Substitutions in a minibinder against a Streptomyces sigma factor domain protein

The target was the RNA polymerase sigma factor 70 region 4 type 2 domain-containing protein from Streptomyces.

Target sequence: MNRRHRTRHRTRRRTGRRPEFGSYAAAAWPRLLRTAHLLTGDPAEADALARTALSDAYAHWRRIPGDDTDFYVRRLLVRRHLGRRLRRTGPGPKTPLARALATLPARQRVVLVLRLGEELGRLETAEMLGWSVGAVKWHERRGLKALGAA

Starting binder sequence: MTEEELYEYYSKFYEENKDSNDPAYLFKAAIAVQFPETVAGRAFKKAAEEIPQLRALYEKFSA

All structures and changes in binding described here were computed rather than measured.

The first design carried K28→M/A30→D. In silico, its affinity fell far below that of the starting binder. Both positions lay in the binder's helix 2, where K28 had rested against target L116 and A30 against target L97. The variant could not be placed reliably on the target. A charged aspartate beside a leucine was a plausible cost, though its effect could not be separated from that of the methionine.

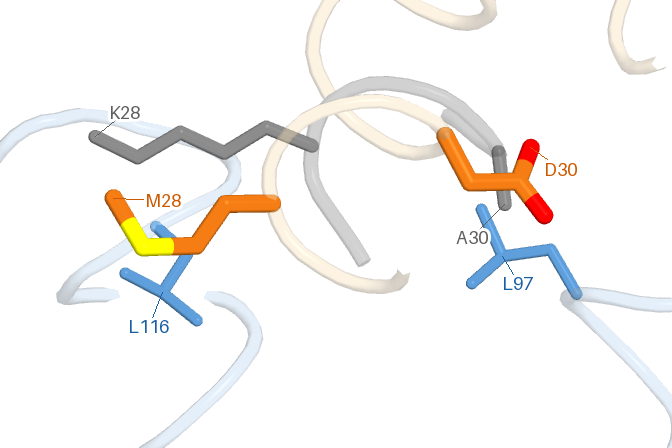
K28→M/A30→D near target L97 and L116, with old side chains in gray, new ones in orange and target residues in blue. Dashes in these pictures mark polar contacts in a single prediction; the discussion ignores those that don't recur across predictions.

The A30→S/F35→L variant was expected to bind far less tightly than the starting binder. Binder F35, in the loop after helix 2, had lain against target R34, H37 and L38, while A30 had met target L97. No dependable complex emerged. Leucine is hydrophobic but lacks phenylalanine's broad, flat face, which may have mattered against that patch, although the serine arrived with it.

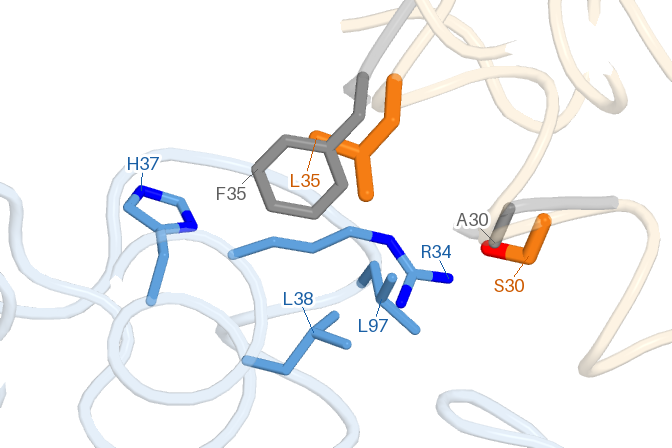
F35→L and A30→S with target R34, H37, L38 and L97.

P23→I/I31→T left the protein a much weaker predicted binder than the start. In helix 2, P23 had touched target L144 and G148, and I31 had touched target L38 and L97. The variant's position was uncertain. Proline's compact ring may have suited the close approach that a glycine allows, and threonine would have brought a hydroxyl between leucines that offered it no side-chain hydrogen bond.

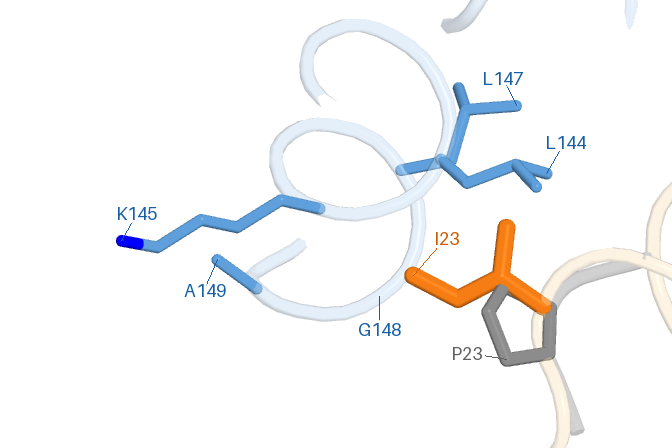
P23→I near target L144, L147 and G148, with the variant laid onto the earlier design's pose.

The binder bearing F27→W/F35→S was predicted to stick far worse than the start. From helix 2, F27 had reached into a hydrophobic patch formed by target L97, L101, L112, V113, L116 and L147. Tryptophan may have been too bulky there, while serine removed the binder ring that had covered target R34, H37 and L38. Without a credible bound structure, either explanation remained open.

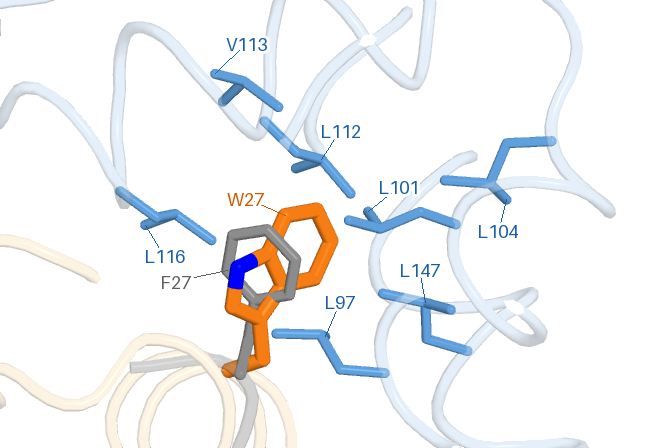
F27→W among target L97, L101, L112, V113, L116 and L147.

With I31→V/F61→R, the binder was predicted to hold the target more avidly than the start. Valine, a carbon shorter than isoleucine, kept the contact with target L97 but lost the one with L38. In the binder's helix 4, position 61 only grazed target P96, whether as phenylalanine or arginine. These contacts did not explain the gain. Both substitutions were carried forward in what became the best design so far.

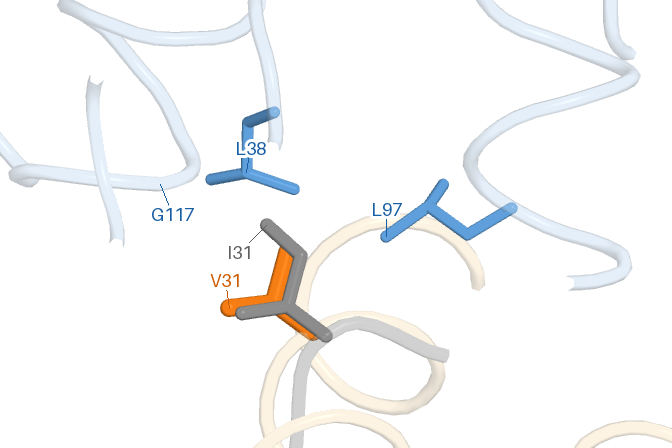
I31→V beside target L38, L97 and G117.

When it came to A24→L/A30→L, modelled binding was much worse than for the best design so far. These helix 2 alanines had sat against target L116 and L97, respectively, and the variant found no convincing placement. Adding leucine to a leucine-rich surface can look attractive, but where helices already lie close together there may be no room for it.

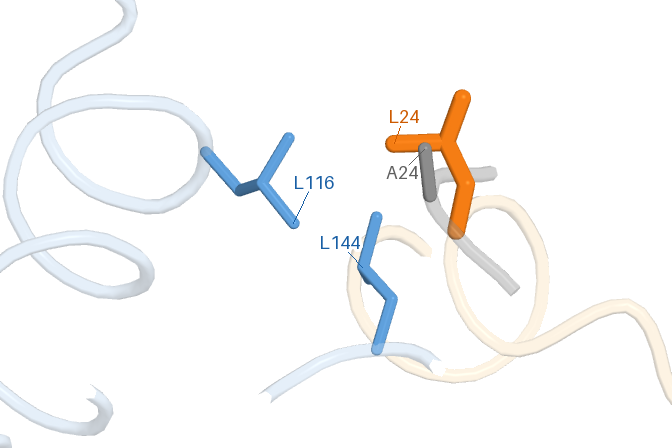
A24→L beside target L116 and L144.

The computed affinity of the A24→Q/F35→S variant declined sharply relative to the best design so far. A longer, polar side chain replaced the binder methyl group next to target L116, and the ring against target R34, H37 and L38 was removed. The bound arrangement was unresolved. Both designs containing F35→S had fared badly, which cast suspicion on it without isolating it.

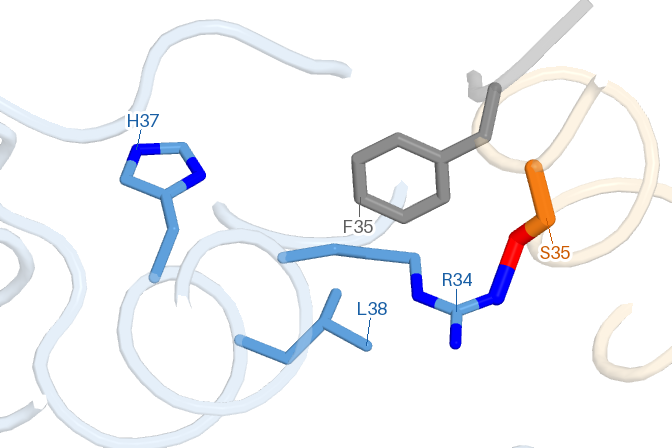
F35→S with target R34, H37 and L38.

The F27→L/V31→I variant was expected to bind more tightly than the best design so far. Binder F27 had contacted target L97, L101, L112, L116 and L147, whereas L27 met only L112 and L116. The restored isoleucine at binder position 31 touched target L38, where valine had touched L97. A broader set of contacts is not always a better fit, and the smaller leucine may have let helix 2 seat more comfortably, though the credit belonged to the pair. This became the best design so far, with L27, I31 and R61.

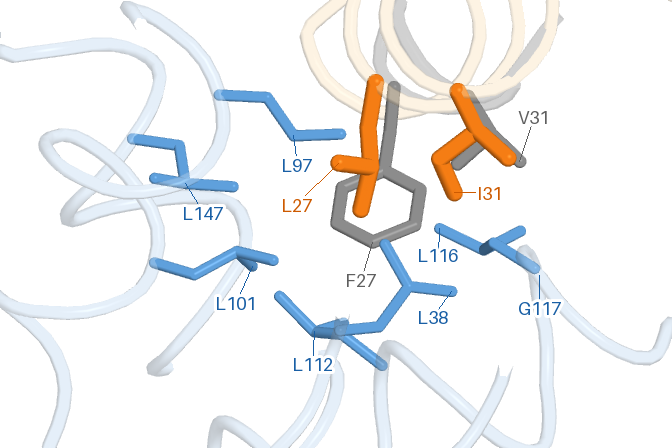
F27→L/V31→I among target L38, L97, L101, L112, L116 and L147.

A24→K/L27→F made for a far weaker predicted binder than the best design so far. Lysine kept alanine's contacts with target L116 and L144 but put its positive charge near target R122. Binder F27 regained target L97, L101 and L147. Elsewhere, binder Q34 gained a hydrogen bond to target H37, and binder Y10 lost its packing against target E119. Charge repulsion, the returning ring or both may have outweighed the added contacts.

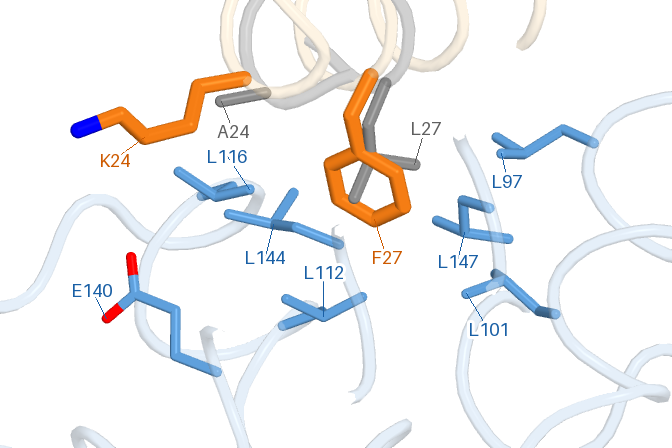
L27→F and A24→K with target L97, L101, L112, L116, L144 and L147.

The binder bearing A24→E/L27→F stuck far worse in the model than the best design so far. Glutamate stayed against target L116, lost L144 and came close to the similarly charged target E140. Binder F27 reached target L101 and L147 as well as L112 and L116, while binder P23 lost touch with target G148. Either charge at position 24 had thus found a like-charged neighbour, but both designs also contained L27→F, so repulsion could not take the blame alone.

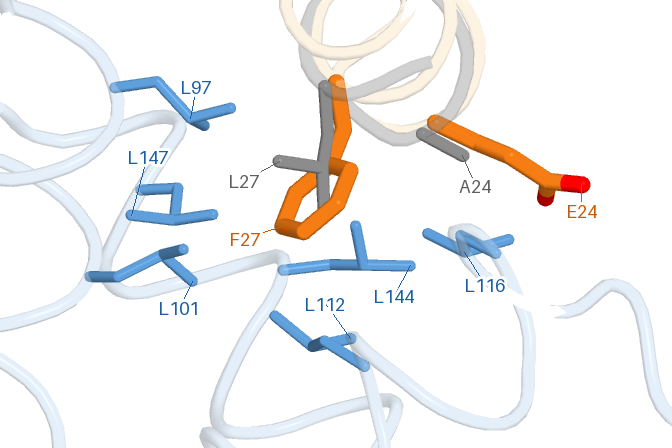
L27→F and A24→E with target L101, L112, L116, L144 and L147.

With I31→P/F35→W, the binder was predicted to bind much less avidly than the best design so far. I31 had contacted target L38, and F35 target R34 and L38. The variant sat in a different place, with P31 against target A25 and W29, and W35 against target F21, L54, S55 and Y58. Proline within a helix breaks backbone hydrogen bonding, so it may have distorted the binding face, and the larger tryptophan may also have fitted the original site poorly.

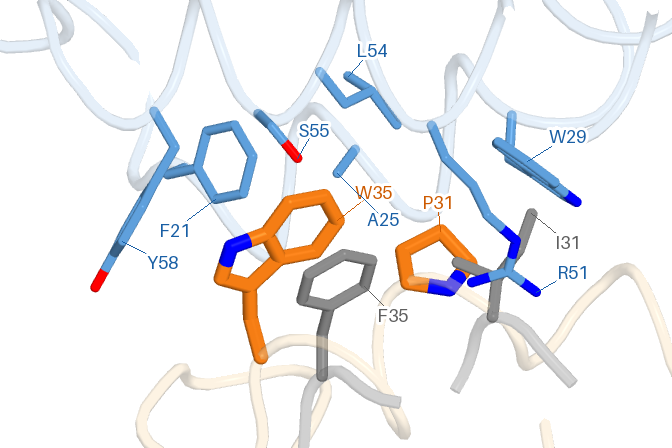
F35→W and I31→P near target F21, A25, W29, L54, S55 and Y58, with the old binder laid onto the new pose.

As for L27→Q/F35→H, computed binding dropped far below that of the best design so far. Binder L27 had nestled against target L112 and L116, and F35 against target R34 and L38. No trustworthy complex was obtained. Both replacements were more polar, and shedding their water to lie against leucines probably brought little in return.

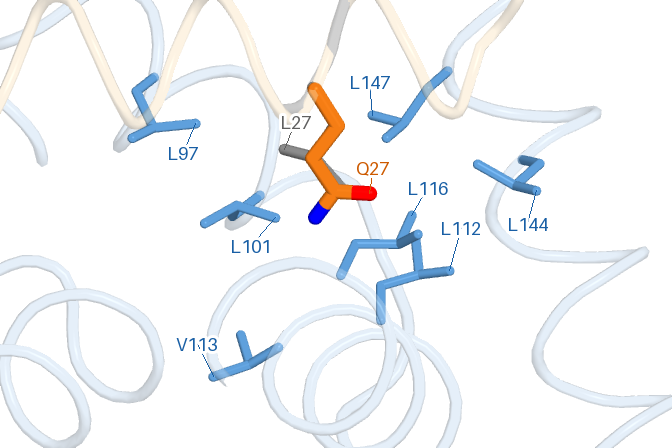
L27→Q near target L97, L101, L112 and L116, with the variant laid onto the earlier design's pose.

In silico, the Y10→K/K60→Y variant's affinity was about on par with the best design so far. In the binder's helix 1, Y10 had both leaned on and hydrogen-bonded to target E119, and lysine formed a salt bridge there instead. In helix 4, K60 had made no lasting contact, while tyrosine reached target P96. One way of engaging the glutamate may have stood in for another, or the substitutions may have offset each other. Neither was kept.

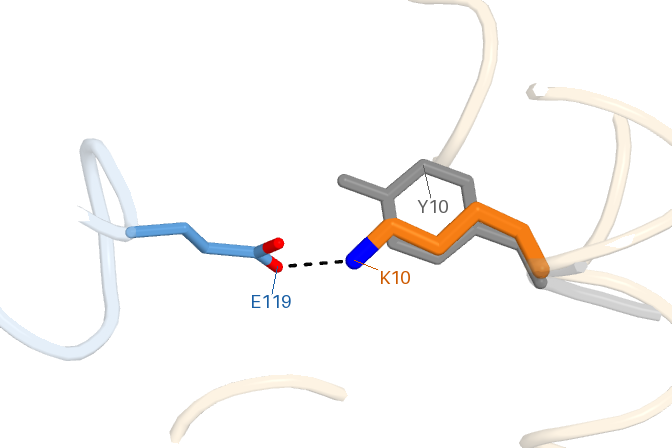
Y10→K beside target E119.

The P23→Q/K28→N variant was expected to bind far less tightly than the best design so far. Binder P23 had fitted against target L144 and G148, and K28 against target L116. The variant had no well-defined binding position. Lysine's long hydrocarbon stem can pack against a leucine in a way that short, polar asparagine cannot, so both substitutions may have removed useful nonpolar surface.

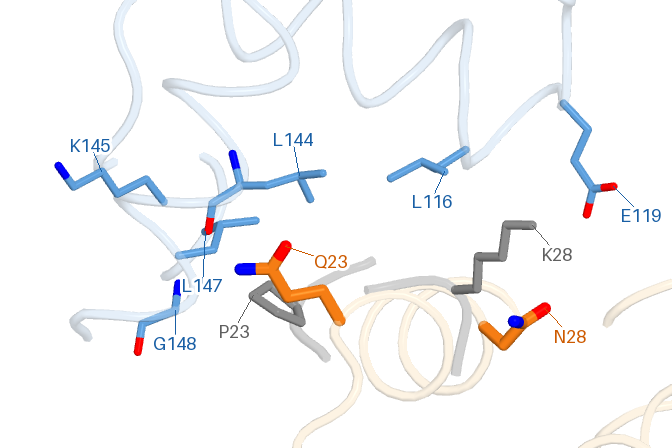
P23→Q/K28→N near target L116, L144 and G148, with the variant laid onto the earlier design's pose.

P23→K/A24→L left a much weaker predicted binder than the best design so far. Together, the binder's proline and alanine had covered target L116, L144 and G148. With both enlarged, no reliable placement remained. Crowding near the start of helix 2 was a reasonable inference, consistent with the earlier designs that altered either position.

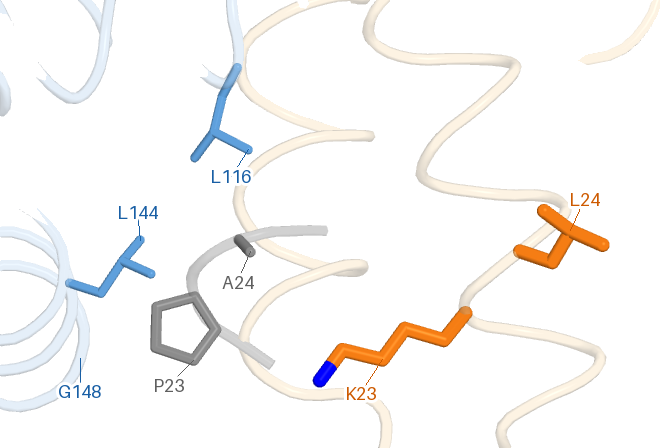
P23→K/A24→L near target L116, L144 and G148, with the variant laid onto the earlier design's pose.

The binder bearing I31→L/F35→Y was computed to stick far worse than the best design so far. Leucine kept isoleucine's contact with target L38 and added target L97 and G117, while tyrosine met target R34 and L38 just as phenylalanine had. The contacts did not account for so large a loss. The altered branching or the added hydroxyl may have mattered, since even conservative substitutions change a side chain's shape.

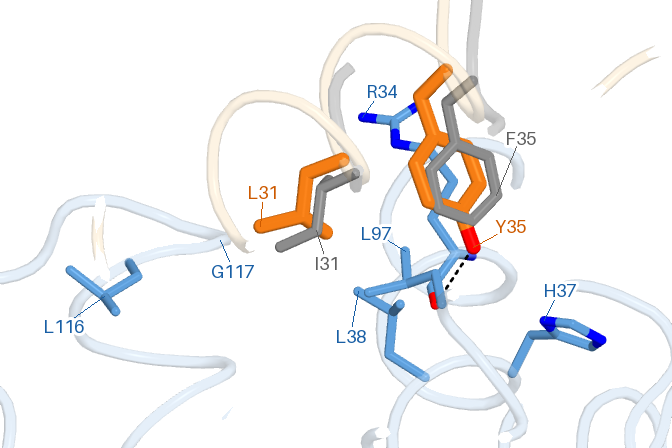
I31→L/F35→Y with target R34, L38, L97 and G117.

With Q34→I/K60→S, the modelled binder held on much less avidly than the best design so far. Binder Q34, at the end of helix 2, had hydrogen-bonded to target T95 and rested on L97. Isoleucine kept the L97 contact and made a backbone hydrogen bond to target R34, but the T95 bond vanished, the binder shifted, and its Y10 stopped packing against target E119. Position 60 made no persistent contact before or after, so the loss of glutamine seemed the likelier cause.

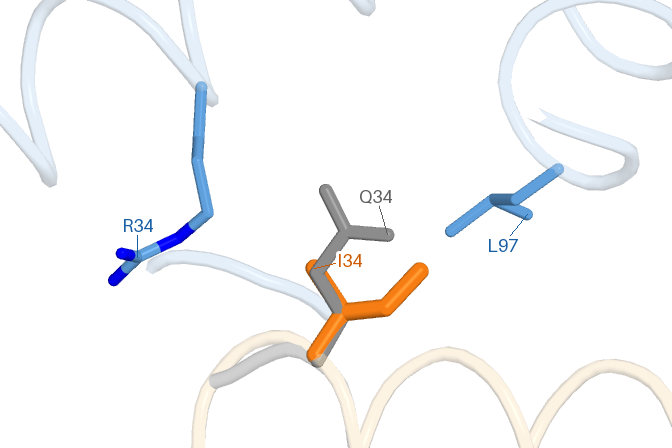
Q34→I near target R34 and L97, with the old binder laid onto the new pose.

When it came to Y9→K/A30→S, predicted binding improved over the best design so far. In helix 1, Y9 had made no stable target contact, and lysine only brushed target E119. Serine at binder position 30 skimmed target L97, as alanine had. Lysine may have added some attraction to the glutamate while serine remained small enough to fit, but such faint contacts did not settle the reason. Both substitutions were kept.

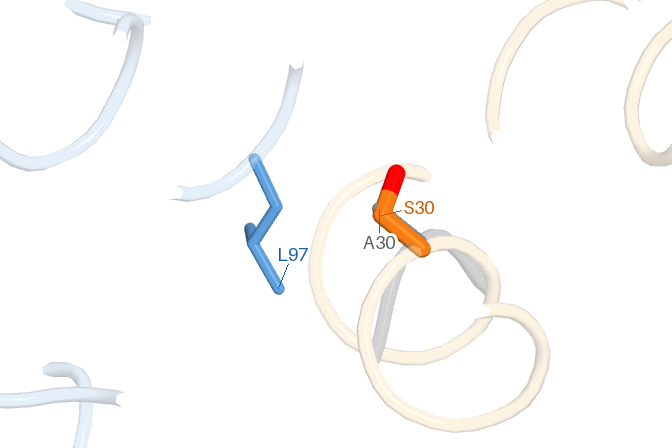
A30→S beside target L97.

That design was the best overall and was predicted to bind far better than the start, with a confidently modelled interface. It differed from the starting binder by Y9→K/F27→L/A30→S/F61→R.

Final binder sequence: MTEEELYEKYSKFYEENKDSNDPAYLLKASIAVQFPETVAGRAFKKAAEEIPQLRALYEKRSA

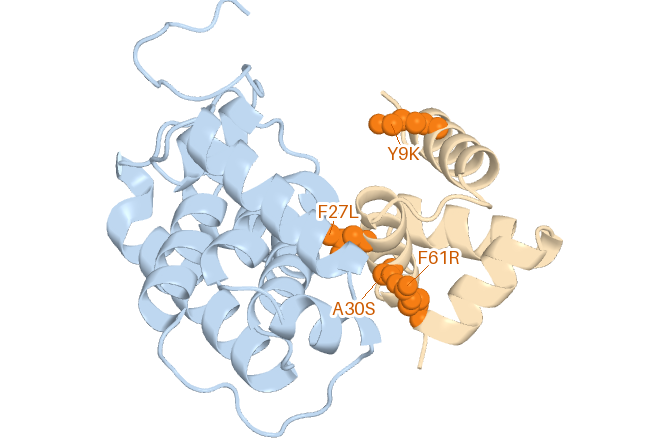
The whole final complex, with the target in pale blue, the binder in pale orange and the side chains that differ from the start as orange spheres.

The predictions favored a binder that laid a closely fitted, mostly nonpolar helix 2 across the target's leucines. That meant compact P23 and A24 against target L116, L144 and G148, leucine at 27 against target L112 and L116, and K28 alongside target L116. They also favored a small, neutral alanine or serine at 30 and a beta-branched isoleucine or valine at 31, near target L38 and L97. Around this core, the preferred binder kept Q34 hydrogen-bonded to target T95, phenylalanine at 35 against target R34 and L38, and tyrosine, or possibly lysine, at 10 to engage target E119. In the final model, binder E37 also formed a salt bridge with target R34, binder T38 lay against that same arginine, and binder A63 met target P96, though none of these positions was varied.

The predictions disfavored designs with larger or charged residues at binder positions 23 and 24, tryptophan, glutamine or a return to phenylalanine at 27, and aspartate or leucine at 30. The same went for threonine, proline or leucine at 31 and every replacement tried for K28, Q34 or F35. Because substitutions always came in pairs, each single-position preference remained an inference. A30→S, for example, appeared in both a much weaker predicted binder and the best one. Taken together, the predictions favored a close match of shape over added bulk or extra contacts.